Designing an antibody Fv against a bacterial chorismate mutase

The target chorismate mutase sequence is: MKAVRGATVSTGNTENEILDATKELLEKILEVNNIESTKIVSVIFTSTSDVTACFPGKAVREMGFTDISVIDTLAPYIKDDIPLCIRLLLYVNTDTKLNHLYLREAKKLRPDR

The starting Fv, with its heavy and light variable domains, is: VH: EVQLVESGGGLVQPGGSLRLSCAASGFTISKFSMSWVRQAPGKGLEWVSLIYAVSGLIYYADSVKGRFTISRDNSKNTLYLQMNSLRAEDTAVYYCARFLFEIDRDAFDVWGQGTLVTVSS VL: DIQMTQSPSSLSASVGDRVTITCQASQDIQDELNWYQQKPGKAPKLLIYDATTLETGVPSRFSGSGSGTDFTFTISSLQPEDIATYYCQQHSFSSFTFGQGTKVEIK

Predicted starting complex, target first:
Amino acid sequence: MKAVRGATVSTGNTENEILDATKELLEKILEVNNIESTKIVSVIFTSTSDVTACFPGKAVREMGFTDISVIDTLAPYIKDDIPLCIRLLLYVNTDTKLNHLYLREAKKLRPDR
Amino acid sequence: EVQLVESGGGLVQPGGSLRLSCAASGFTISKFSMSWVRQAPGKGLEWVSLIYAVSGLIYYADSVKGRFTISRDNSKNTLYLQMNSLRAEDTAVYYCARFLFEIDRDAFDVWGQGTLVTVSS
Amino acid sequence: DIQMTQSPSSLSASVGDRVTITCQASQDIQDELNWYQQKPGKAPKLLIYDATTLETGVPSRFSGSGSGTDFTFTISSLQPEDIATYYCQQHSFSSFTFGQGTKVEIK
């Protein structure tokens, strides 16, 4: 079992904006890594405190992934952190290399190669 | 060698239906996001629809939503576009295209030759 | 749908001229924008991805700039083989829309 990290930024604090950003992140992680949906074990979301209009984890169910364990958590407060940031840790039943994915302003979180 | 070959275009009356096919060779269609893009004669490119490889979720342009259905048959390595309630403004060359997702490079990377659909009385 | 407004719709320039094409998105798409070249009877060819990054094998006279909603594509010195229609295309939020295109011709 392996884990992949992802992060993005919502365009605003409305339910639709949060869900659109979260779905975009999940789709791109799945596509870049060729992850079969049946291999996804769980997703842990951690969001900055200014994400309040809905749980990003709701996007997982709206995409039809009803067998996946999902939990939403609050990111630790860090001064000058990226606002409206949605981070995730995706656990996958695989032995292949997984590529982490950082979108929008969250590209600043990408580690050095 | 990667190829996409569209077929099924033709002349149809307004209100009619037509199904386009796109046969893929050199790659497995189920492993890639697939799309239809059209181009009216003398006009620009217009995205029509995309189906994601992994999630299988489907997205349509507003102009075709409720009238067109994208689908694929992985056993035949073929993408389809079912077009219903056709209008004159649907007249175009319809391209099948692969949308490739890579880190920091997401783009249409493979295109077919197109098939012409003419909607006219 | 995210609307992409491309300008101008056509232009005519001399060999060696600097050509500039703009594209405006109806909402913030950050750097999720591509530029394609399409010659008559041919499939579009990717020139620039991620708003600014030149595709492998594309001549350095082509460049892109911008982020957010306003983007620019530049040909620094127009060549005869650059006669084509150029498109911007965005891919944010499961939308994959094109600008209407800019036809570039030689005087």

The site is a largely helical, highly charged surface. Target Glu24, Glu27, Lys28 and Glu31 lie alongside the nonpolar Leu30 and Val32, while target Arg104, Lys107 and Arg110 form a basic stretch. The heavy-chain loops mainly face the first group, and the light-chain loops reach target Glu24 and the basic stretch. Antibody residues are labelled heavy or light, and numbering is sequential along each chain. All structures and effects on binding are computed, not measured. Each candidate is made from, and compared with, the best design so far, called the parent.

1. Light Ser92→Arg changes a CDR-L3 residue that only grazes target Glu24 and Arg104. The swap is predicted to destabilize the complex and is dropped. Light Gln30 gains a hydrogen bond to target Glu105, but the new arginine lies near target Arg104, and repulsion between their positive charges probably outweighs that gain.

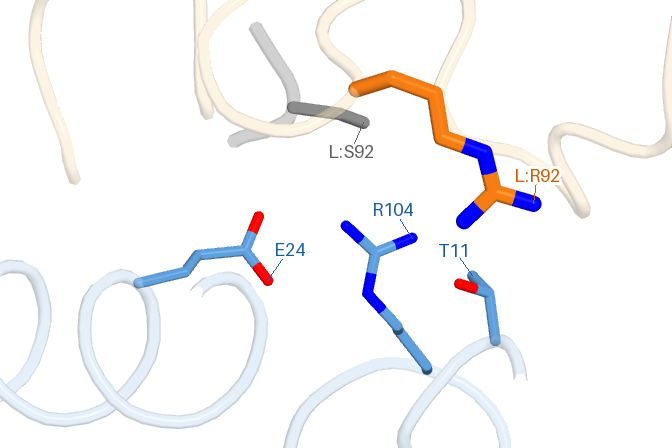
Light Ser92→Arg, with the old side chain in gray, the new one in orange, and target Thr11, Glu24 and Arg104 in blue. Only one of the repeated predictions is pictured each time, with dashes for its possible hydrogen bonds; the discussion ignores those that don't recur across predictions.

2. Heavy Asp104→Ser replaces a CDR-H3 aspartate that forms a salt bridge with target Arg110. It is predicted to be severely damaging, and the parent stays. Serine hardly reaches the arginine, which suggests that a short, neutral side chain cannot stand in for the charge pair in this parent.

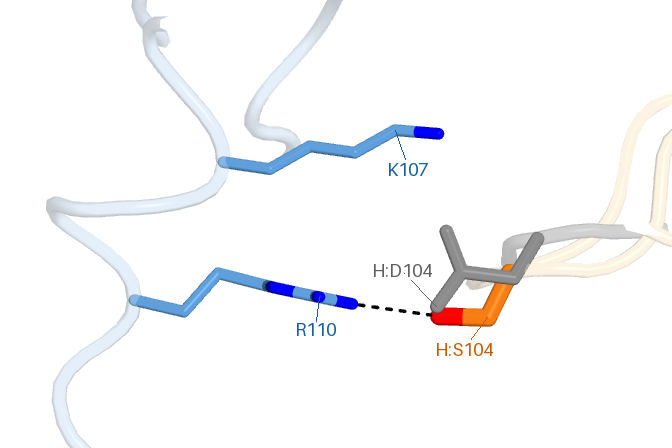
Heavy Asp104→Ser beside target Lys107 and Arg110.

3. Heavy Tyr52→Asn + heavy Tyr59→Leu alters two CDR-H2 tyrosines, the first resting against target Glu27 and the second without a persistent contact. Strong destabilization is predicted, so neither is kept. The candidate cannot be placed reliably on the target, leaving no contacts to interpret and no way to apportion the loss.

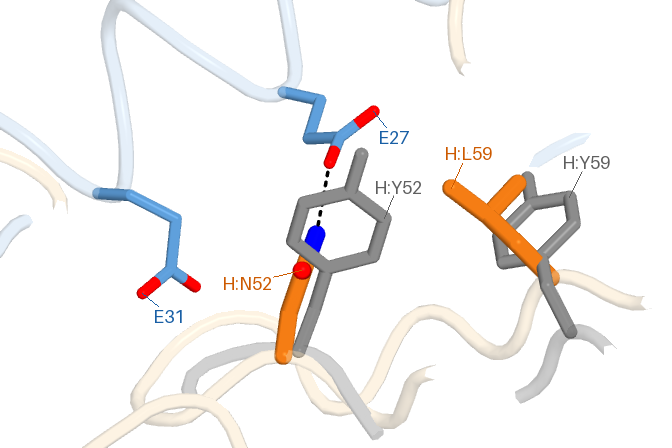
Heavy Tyr52→Asn + heavy Tyr59→Leu with target Glu27 and Glu31.

4. Heavy Ala53→Arg + heavy Ile103→Leu involves a CDR-H2 alanine whose backbone hydrogen-bonds to target Glu31 and a CDR-H3 isoleucine lying against target Val32 and Asn99. The pair is predicted to be highly damaging and is discarded. Arginine keeps the backbone bond and adds a hydrogen bond to target Asn34, while leucine retains only target Asn99. Lost nonpolar packing or the bulk of arginine could be responsible.

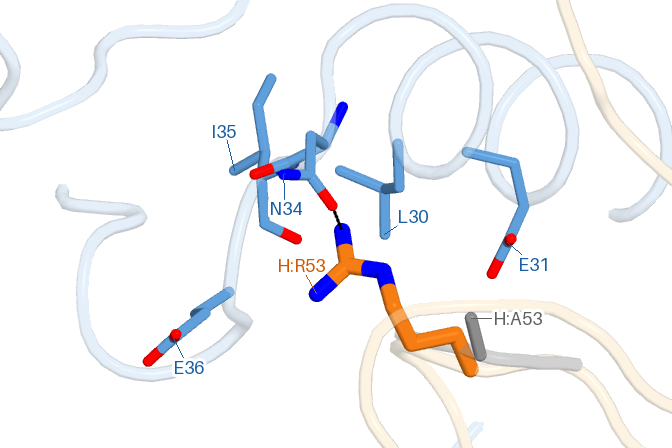
Heavy Ala53→Arg among target Leu30, Glu31, Asn34, Ile35 and Glu36.

5. Heavy Ala53→His changes only that alanine, with its backbone bond to target Glu31. This swap is predicted to destabilize the complex and is not retained. Histidine preserves the bond and adds hydrogen bonds to target Glu31 and Asn34, so the contacts do not explain the loss. A preference for a small residue would fit both replacements tried here.

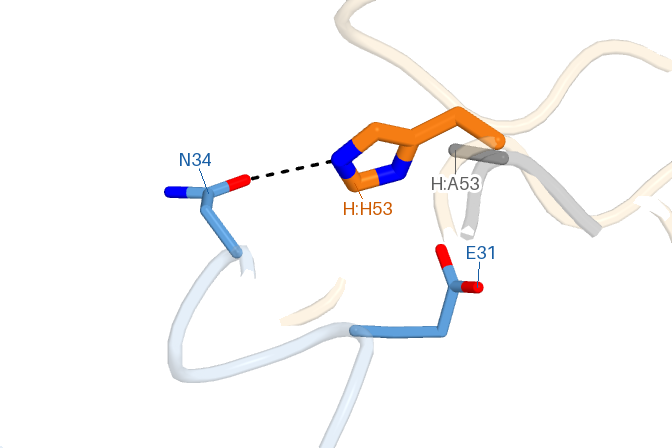
Heavy Ala53→His next to target Glu31 and Asn34.

6. Heavy Ser33→Arg lengthens a CDR-H1 residue that hydrogen-bonds to target Glu31. The swap is predicted to be tolerated without benefit, and the parent stands. Arginine forms a salt bridge with the same glutamate, and light Glu32 gains contact with target Arg104. The cost of ordering and desolvating a long, charged side chain may cancel these gains.

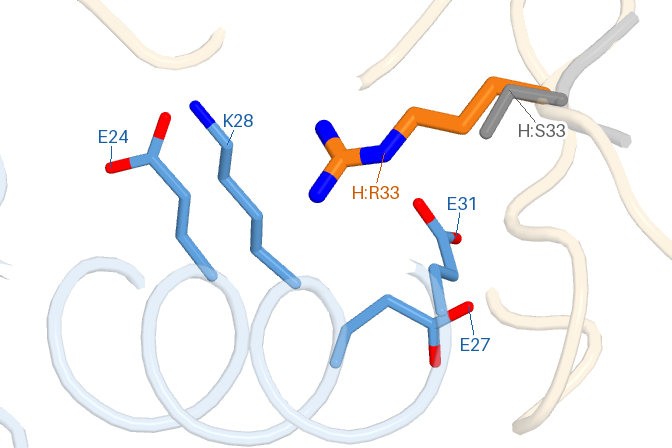
Heavy Ser33→Arg with target Glu24, Glu27, Lys28 and Glu31, the old binder superimposed on the new pose.

7. Light Asp31→Ala removes a CDR-L1 carboxylate paired with target Lys107. Predicted stability is essentially unchanged, and the aspartate is retained. Alanine makes no lasting contact, while heavy Ser55 comes to lie against target Phe65. The salt bridge may be dispensable because light Asp50 also pairs with that lysine.

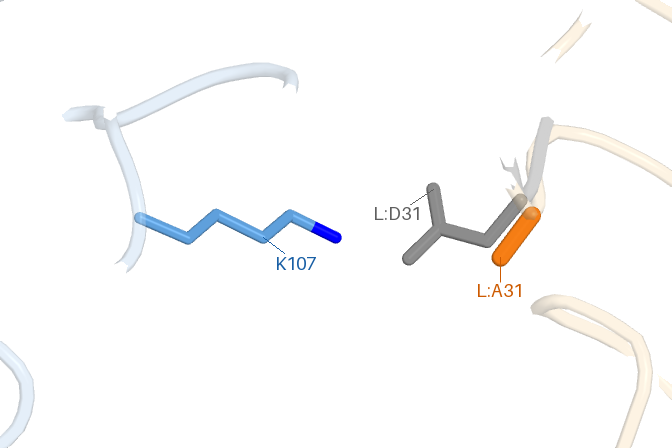
Light Asp31→Ala near target Lys107.

8. Heavy Ser55→Val replaces a CDR-H2 hydroxyl that hydrogen-bonds to target Glu27. The candidate is predicted to destabilize the complex greatly and is set aside. Valine touches target Glu27, Met63 and Phe65, but bonds to the glutamate only through the backbone. The added nonpolar contact apparently cannot repay the loss of a polar partner for the carboxylate.

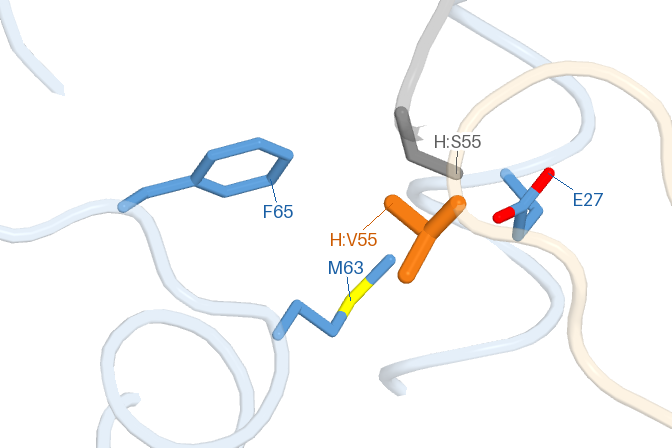
Heavy Ser55→Val with target Glu27, Met63 and Phe65.

9. Heavy Asp104→Gln puts an amide in place of the acid that pairs with target Arg110. A large loss of stability is predicted, and the swap is dropped. Like serine, glutamine only brushes the arginine. Since both short and long neutral residues fare poorly, the missing charge is the likely cause.

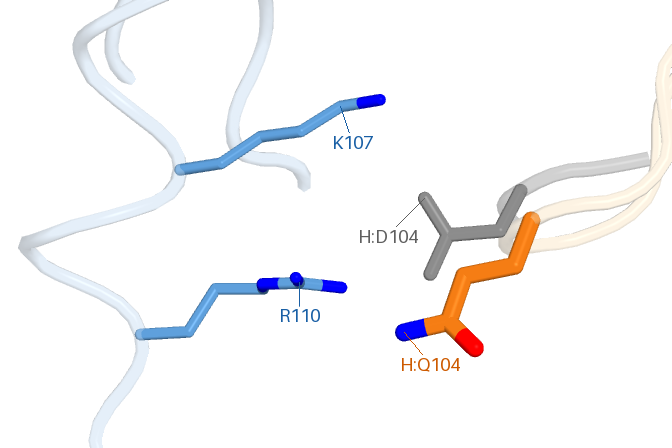
Heavy Asp104→Gln beside target Lys107 and Arg110.

10. Heavy Glu102→Lys reverses the charge of a CDR-H3 residue in marginal contact with target Val32. It is predicted to be neutral, leaving the parent in place. Lysine makes the same faint contact, suggesting that neither long side chain contributes much to the interface.

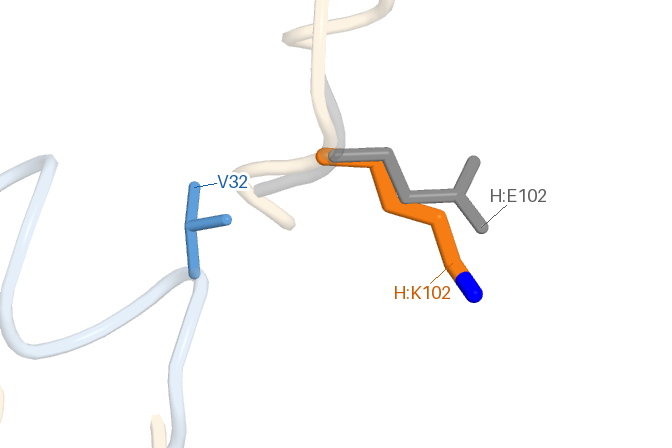
Heavy Glu102→Lys near target Val32.

11. Heavy Tyr52→Trp + light Ser92→Arg enlarges both the ring resting on target Glu27 and the serine bordering target Glu24 and Arg104. The combination is predicted to be severely damaging and is rejected. No dependable arrangement of the complex emerges. The arginine is already predicted to be unfavorable alone, and the deeper loss suggests that tryptophan adds a penalty, perhaps through its size.

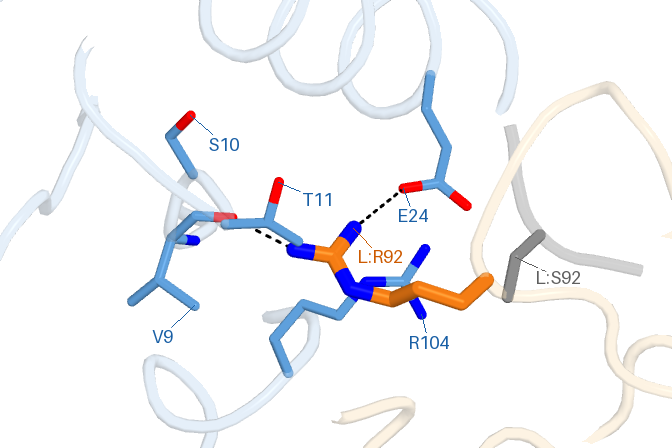
Light Ser92→Arg with target Val9, Ser10, Thr11, Glu24 and Arg104.

12. Heavy Ser33→Ile + light Phe93→Leu replaces the hydroxyl bonded to target Glu31 and a CDR-L3 ring lying against target Thr11, Glu24 and Arg104. Together the swaps are predicted to destabilize the complex, and neither is kept. Isoleucine scarcely meets the glutamate. Leucine keeps a backbone bond to target Glu24 and packs against target Asp20 and Arg104, while heavy Tyr59 replaces heavy Ser55 as hydrogen-bond partner of target Glu27. The lost hydroxyl or the lost ring could account for the result.

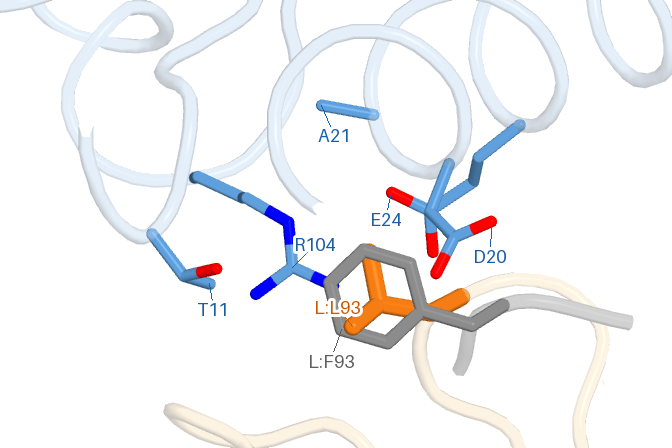
Light Phe93→Leu among target Thr11, Asp20, Ala21, Glu24 and Arg104.

13. Heavy Val54→Tyr + heavy Glu102→Val changes a CDR-H2 valine nestled against target Leu30 and Glu31, and the glutamate skimming target Val32. The pair is predicted to be damaging, so the parent remains. Tyrosine extends to target Asn34, Ile35 and Glu36, hydrogen-bonding to the asparagine, while the new valine stays peripheral. These broader contacts do not explain the loss.

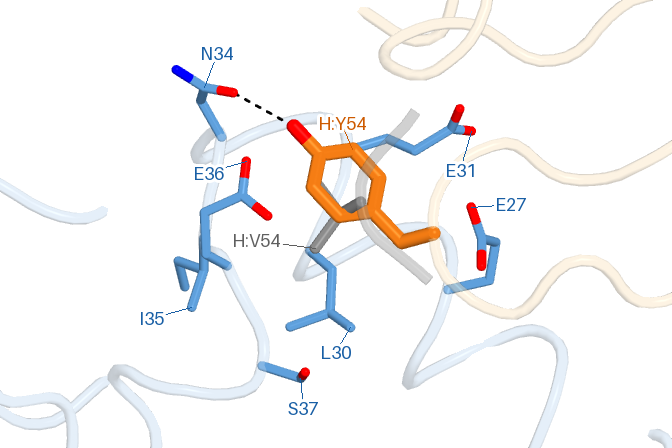
Heavy Val54→Tyr with target Glu27, Leu30, Glu31 and Asn34 through Ser37.

14. Heavy Glu102→Thr + light Gln30→Ser shortens the residue near target Val32 and a CDR-L1 glutamine that lies against target Arg104 and bonds to the backbone of target Glu105. This candidate is predicted to stabilize the complex and becomes the parent. Threonine makes a backbone hydrogen bond to target Lys28, and serine keeps only the arginine contact. Heavy Ser55 gains bonds to target Glu31, and heavy Ile103 reaches target Leu101. Meanwhile, heavy Ser33 loses its bond to target Glu31, heavy Val54 leaves target Leu30, and heavy Asp104 gives up its salt bridge. The benefit may come from a resettling of the loops, and neither swap can be credited alone.

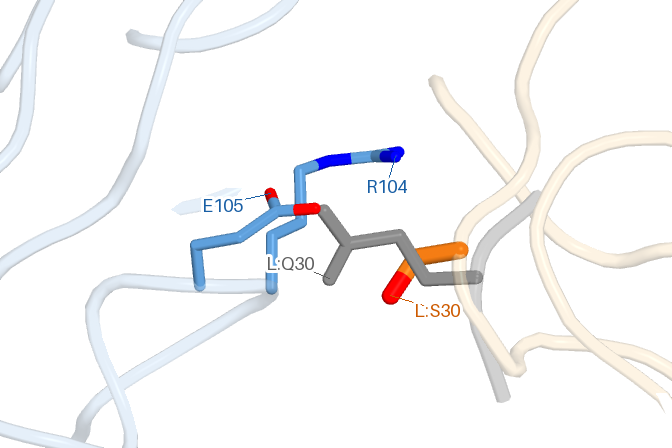
Light Gln30→Ser beside target Arg104 and Glu105.

15. Heavy Val54→Tyr + heavy Phe101→Asp alters the valine, now against target Glu31, Asn34 and Ile35, and a CDR-H3 ring covering target Glu27, Lys28 and Glu31. The prediction is a much less stable complex, and both swaps are dropped. The binding geometry is too uncertain to give contacts. Replacing a ring with an acid near two glutamates is plausibly costly, although the tyrosine may share responsibility.

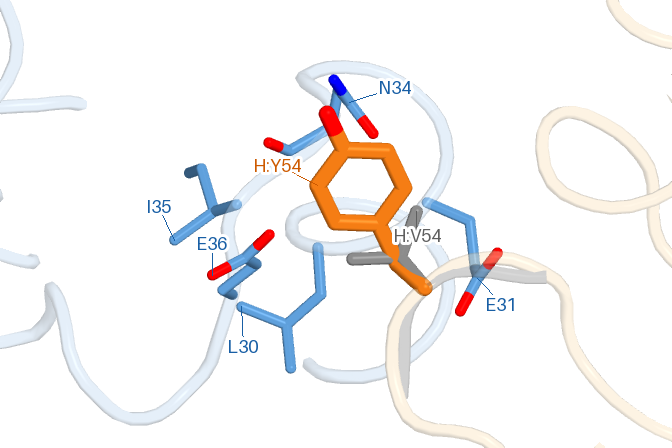
Heavy Val54→Tyr superimposed on the parent's pose, with target Leu30, Glu31, Asn34, Ile35 and Glu36.

16. Heavy Leu57→Phe enlarges a CDR-H2 side chain touching target Met63. It is predicted to be tolerated but brings no advantage, so leucine stays. The ring reaches target Phe65 as well as the methionine, and this nonpolar patch seems to accept either hydrophobic residue.

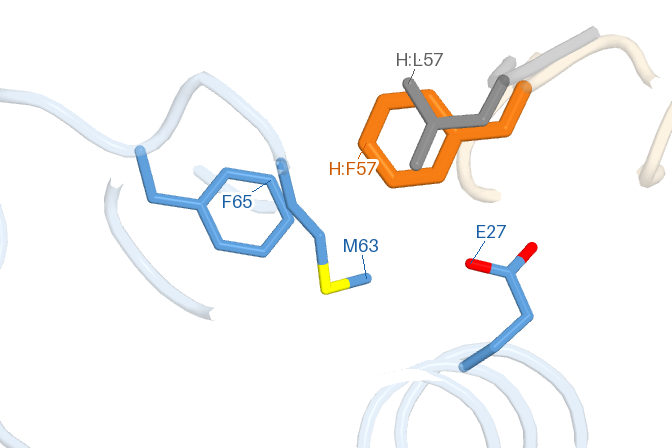
Heavy Leu57→Phe with target Glu27, Met63 and Phe65.

17. Heavy Tyr52→Gln replaces the ring that, in this parent, lies over target Glu27 and Glu31. The swap is predicted to be advantageous and is carried forward. Glutamine still rests on target Glu27, heavy Ser33 regains its bond to target Glu31, and heavy Ala53 gains a backbone bond to the first glutamate and packing against the second. Heavy Val54 releases target Glu31 and Asn34. A slimmer, flexible residue may let CDR-H2 settle better on the helix. The shorter asparagine may lack the necessary reach, though it appears only with a second swap in an earlier parent.

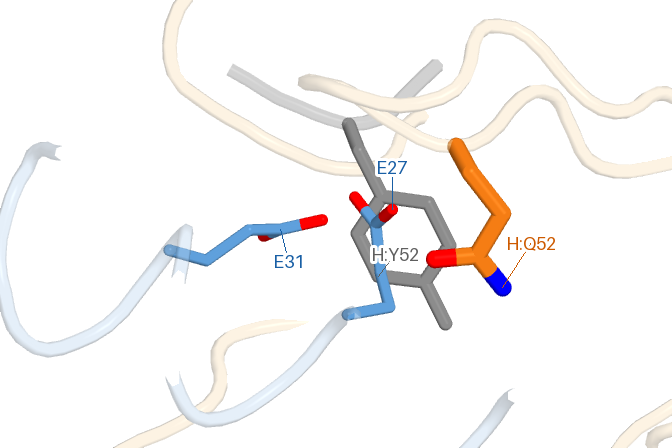
Heavy Tyr52→Gln beside target Glu27 and Glu31.

The best design overall is candidate 17, which carries heavy Tyr52→Gln + heavy Glu102→Thr + light Gln30→Ser. It is predicted to form a far more stable complex than the starting Fv, and its interface is modelled with confidence.

Its sequence is: VH: EVQLVESGGGLVQPGGSLRLSCAASGFTISKFSMSWVRQAPGKGLEWVSLIQAVSGLIYYADSVKGRFTISRDNSKNTLYLQMNSLRAEDTAVYYCARFLFTIDRDAFDVWGQGTLVTVSS VL: DIQMTQSPSSLSASVGDRVTITCQASQDISDELNWYQQKPGKAPKLLIYDATTLETGVPSRFSGSGSGTDFTFTISSLQPEDIATYYCQQHSFSSFTFGQGTKVEIK

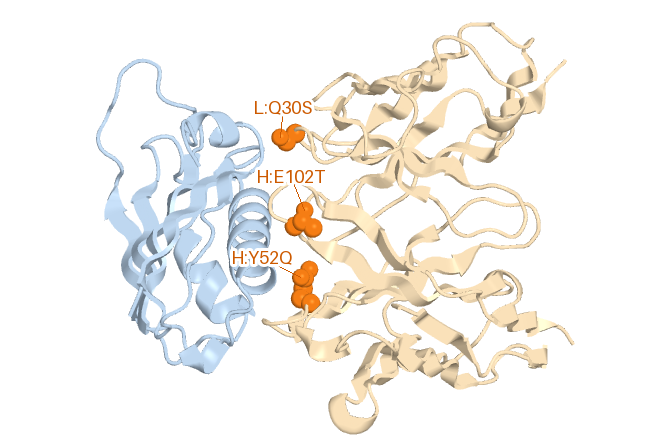
The whole final complex, with the target in pale blue, the binder in pale orange, and side chains that differ from the start as orange spheres.

The predictions favor a binder that meets target Glu27 and Glu31 with compact residues and hydrogen bonds, many through the backbone. This means glutamine at heavy 52, alanine at heavy 53 and serine at heavy 55, with a donor such as serine or arginine at heavy 33. Heavy Asp106 pairs with target Lys28, and threonine at heavy 102 is favored together with serine at light 30. Heavy Val54, Phe101 and Ile103 and light Phe93 supply the surrounding packing and appear worth keeping, although the evidence for each comes from paired swaps.

Toward the basic stretch, the predictions favor aspartate at heavy 104, with the caveat that its salt bridge is absent from the final model. Light Asp31 and Asp50 both pair with target Lys107, and the former is expendable. The changes to avoid are bulky residues at heavy 53, valine in place of the hydroxyl at heavy 55, a positive charge at light 92 beside target Arg104, and probably large rings at heavy 52 and 54. On this surface, additional contacts alone are a poor guide to predicted stability.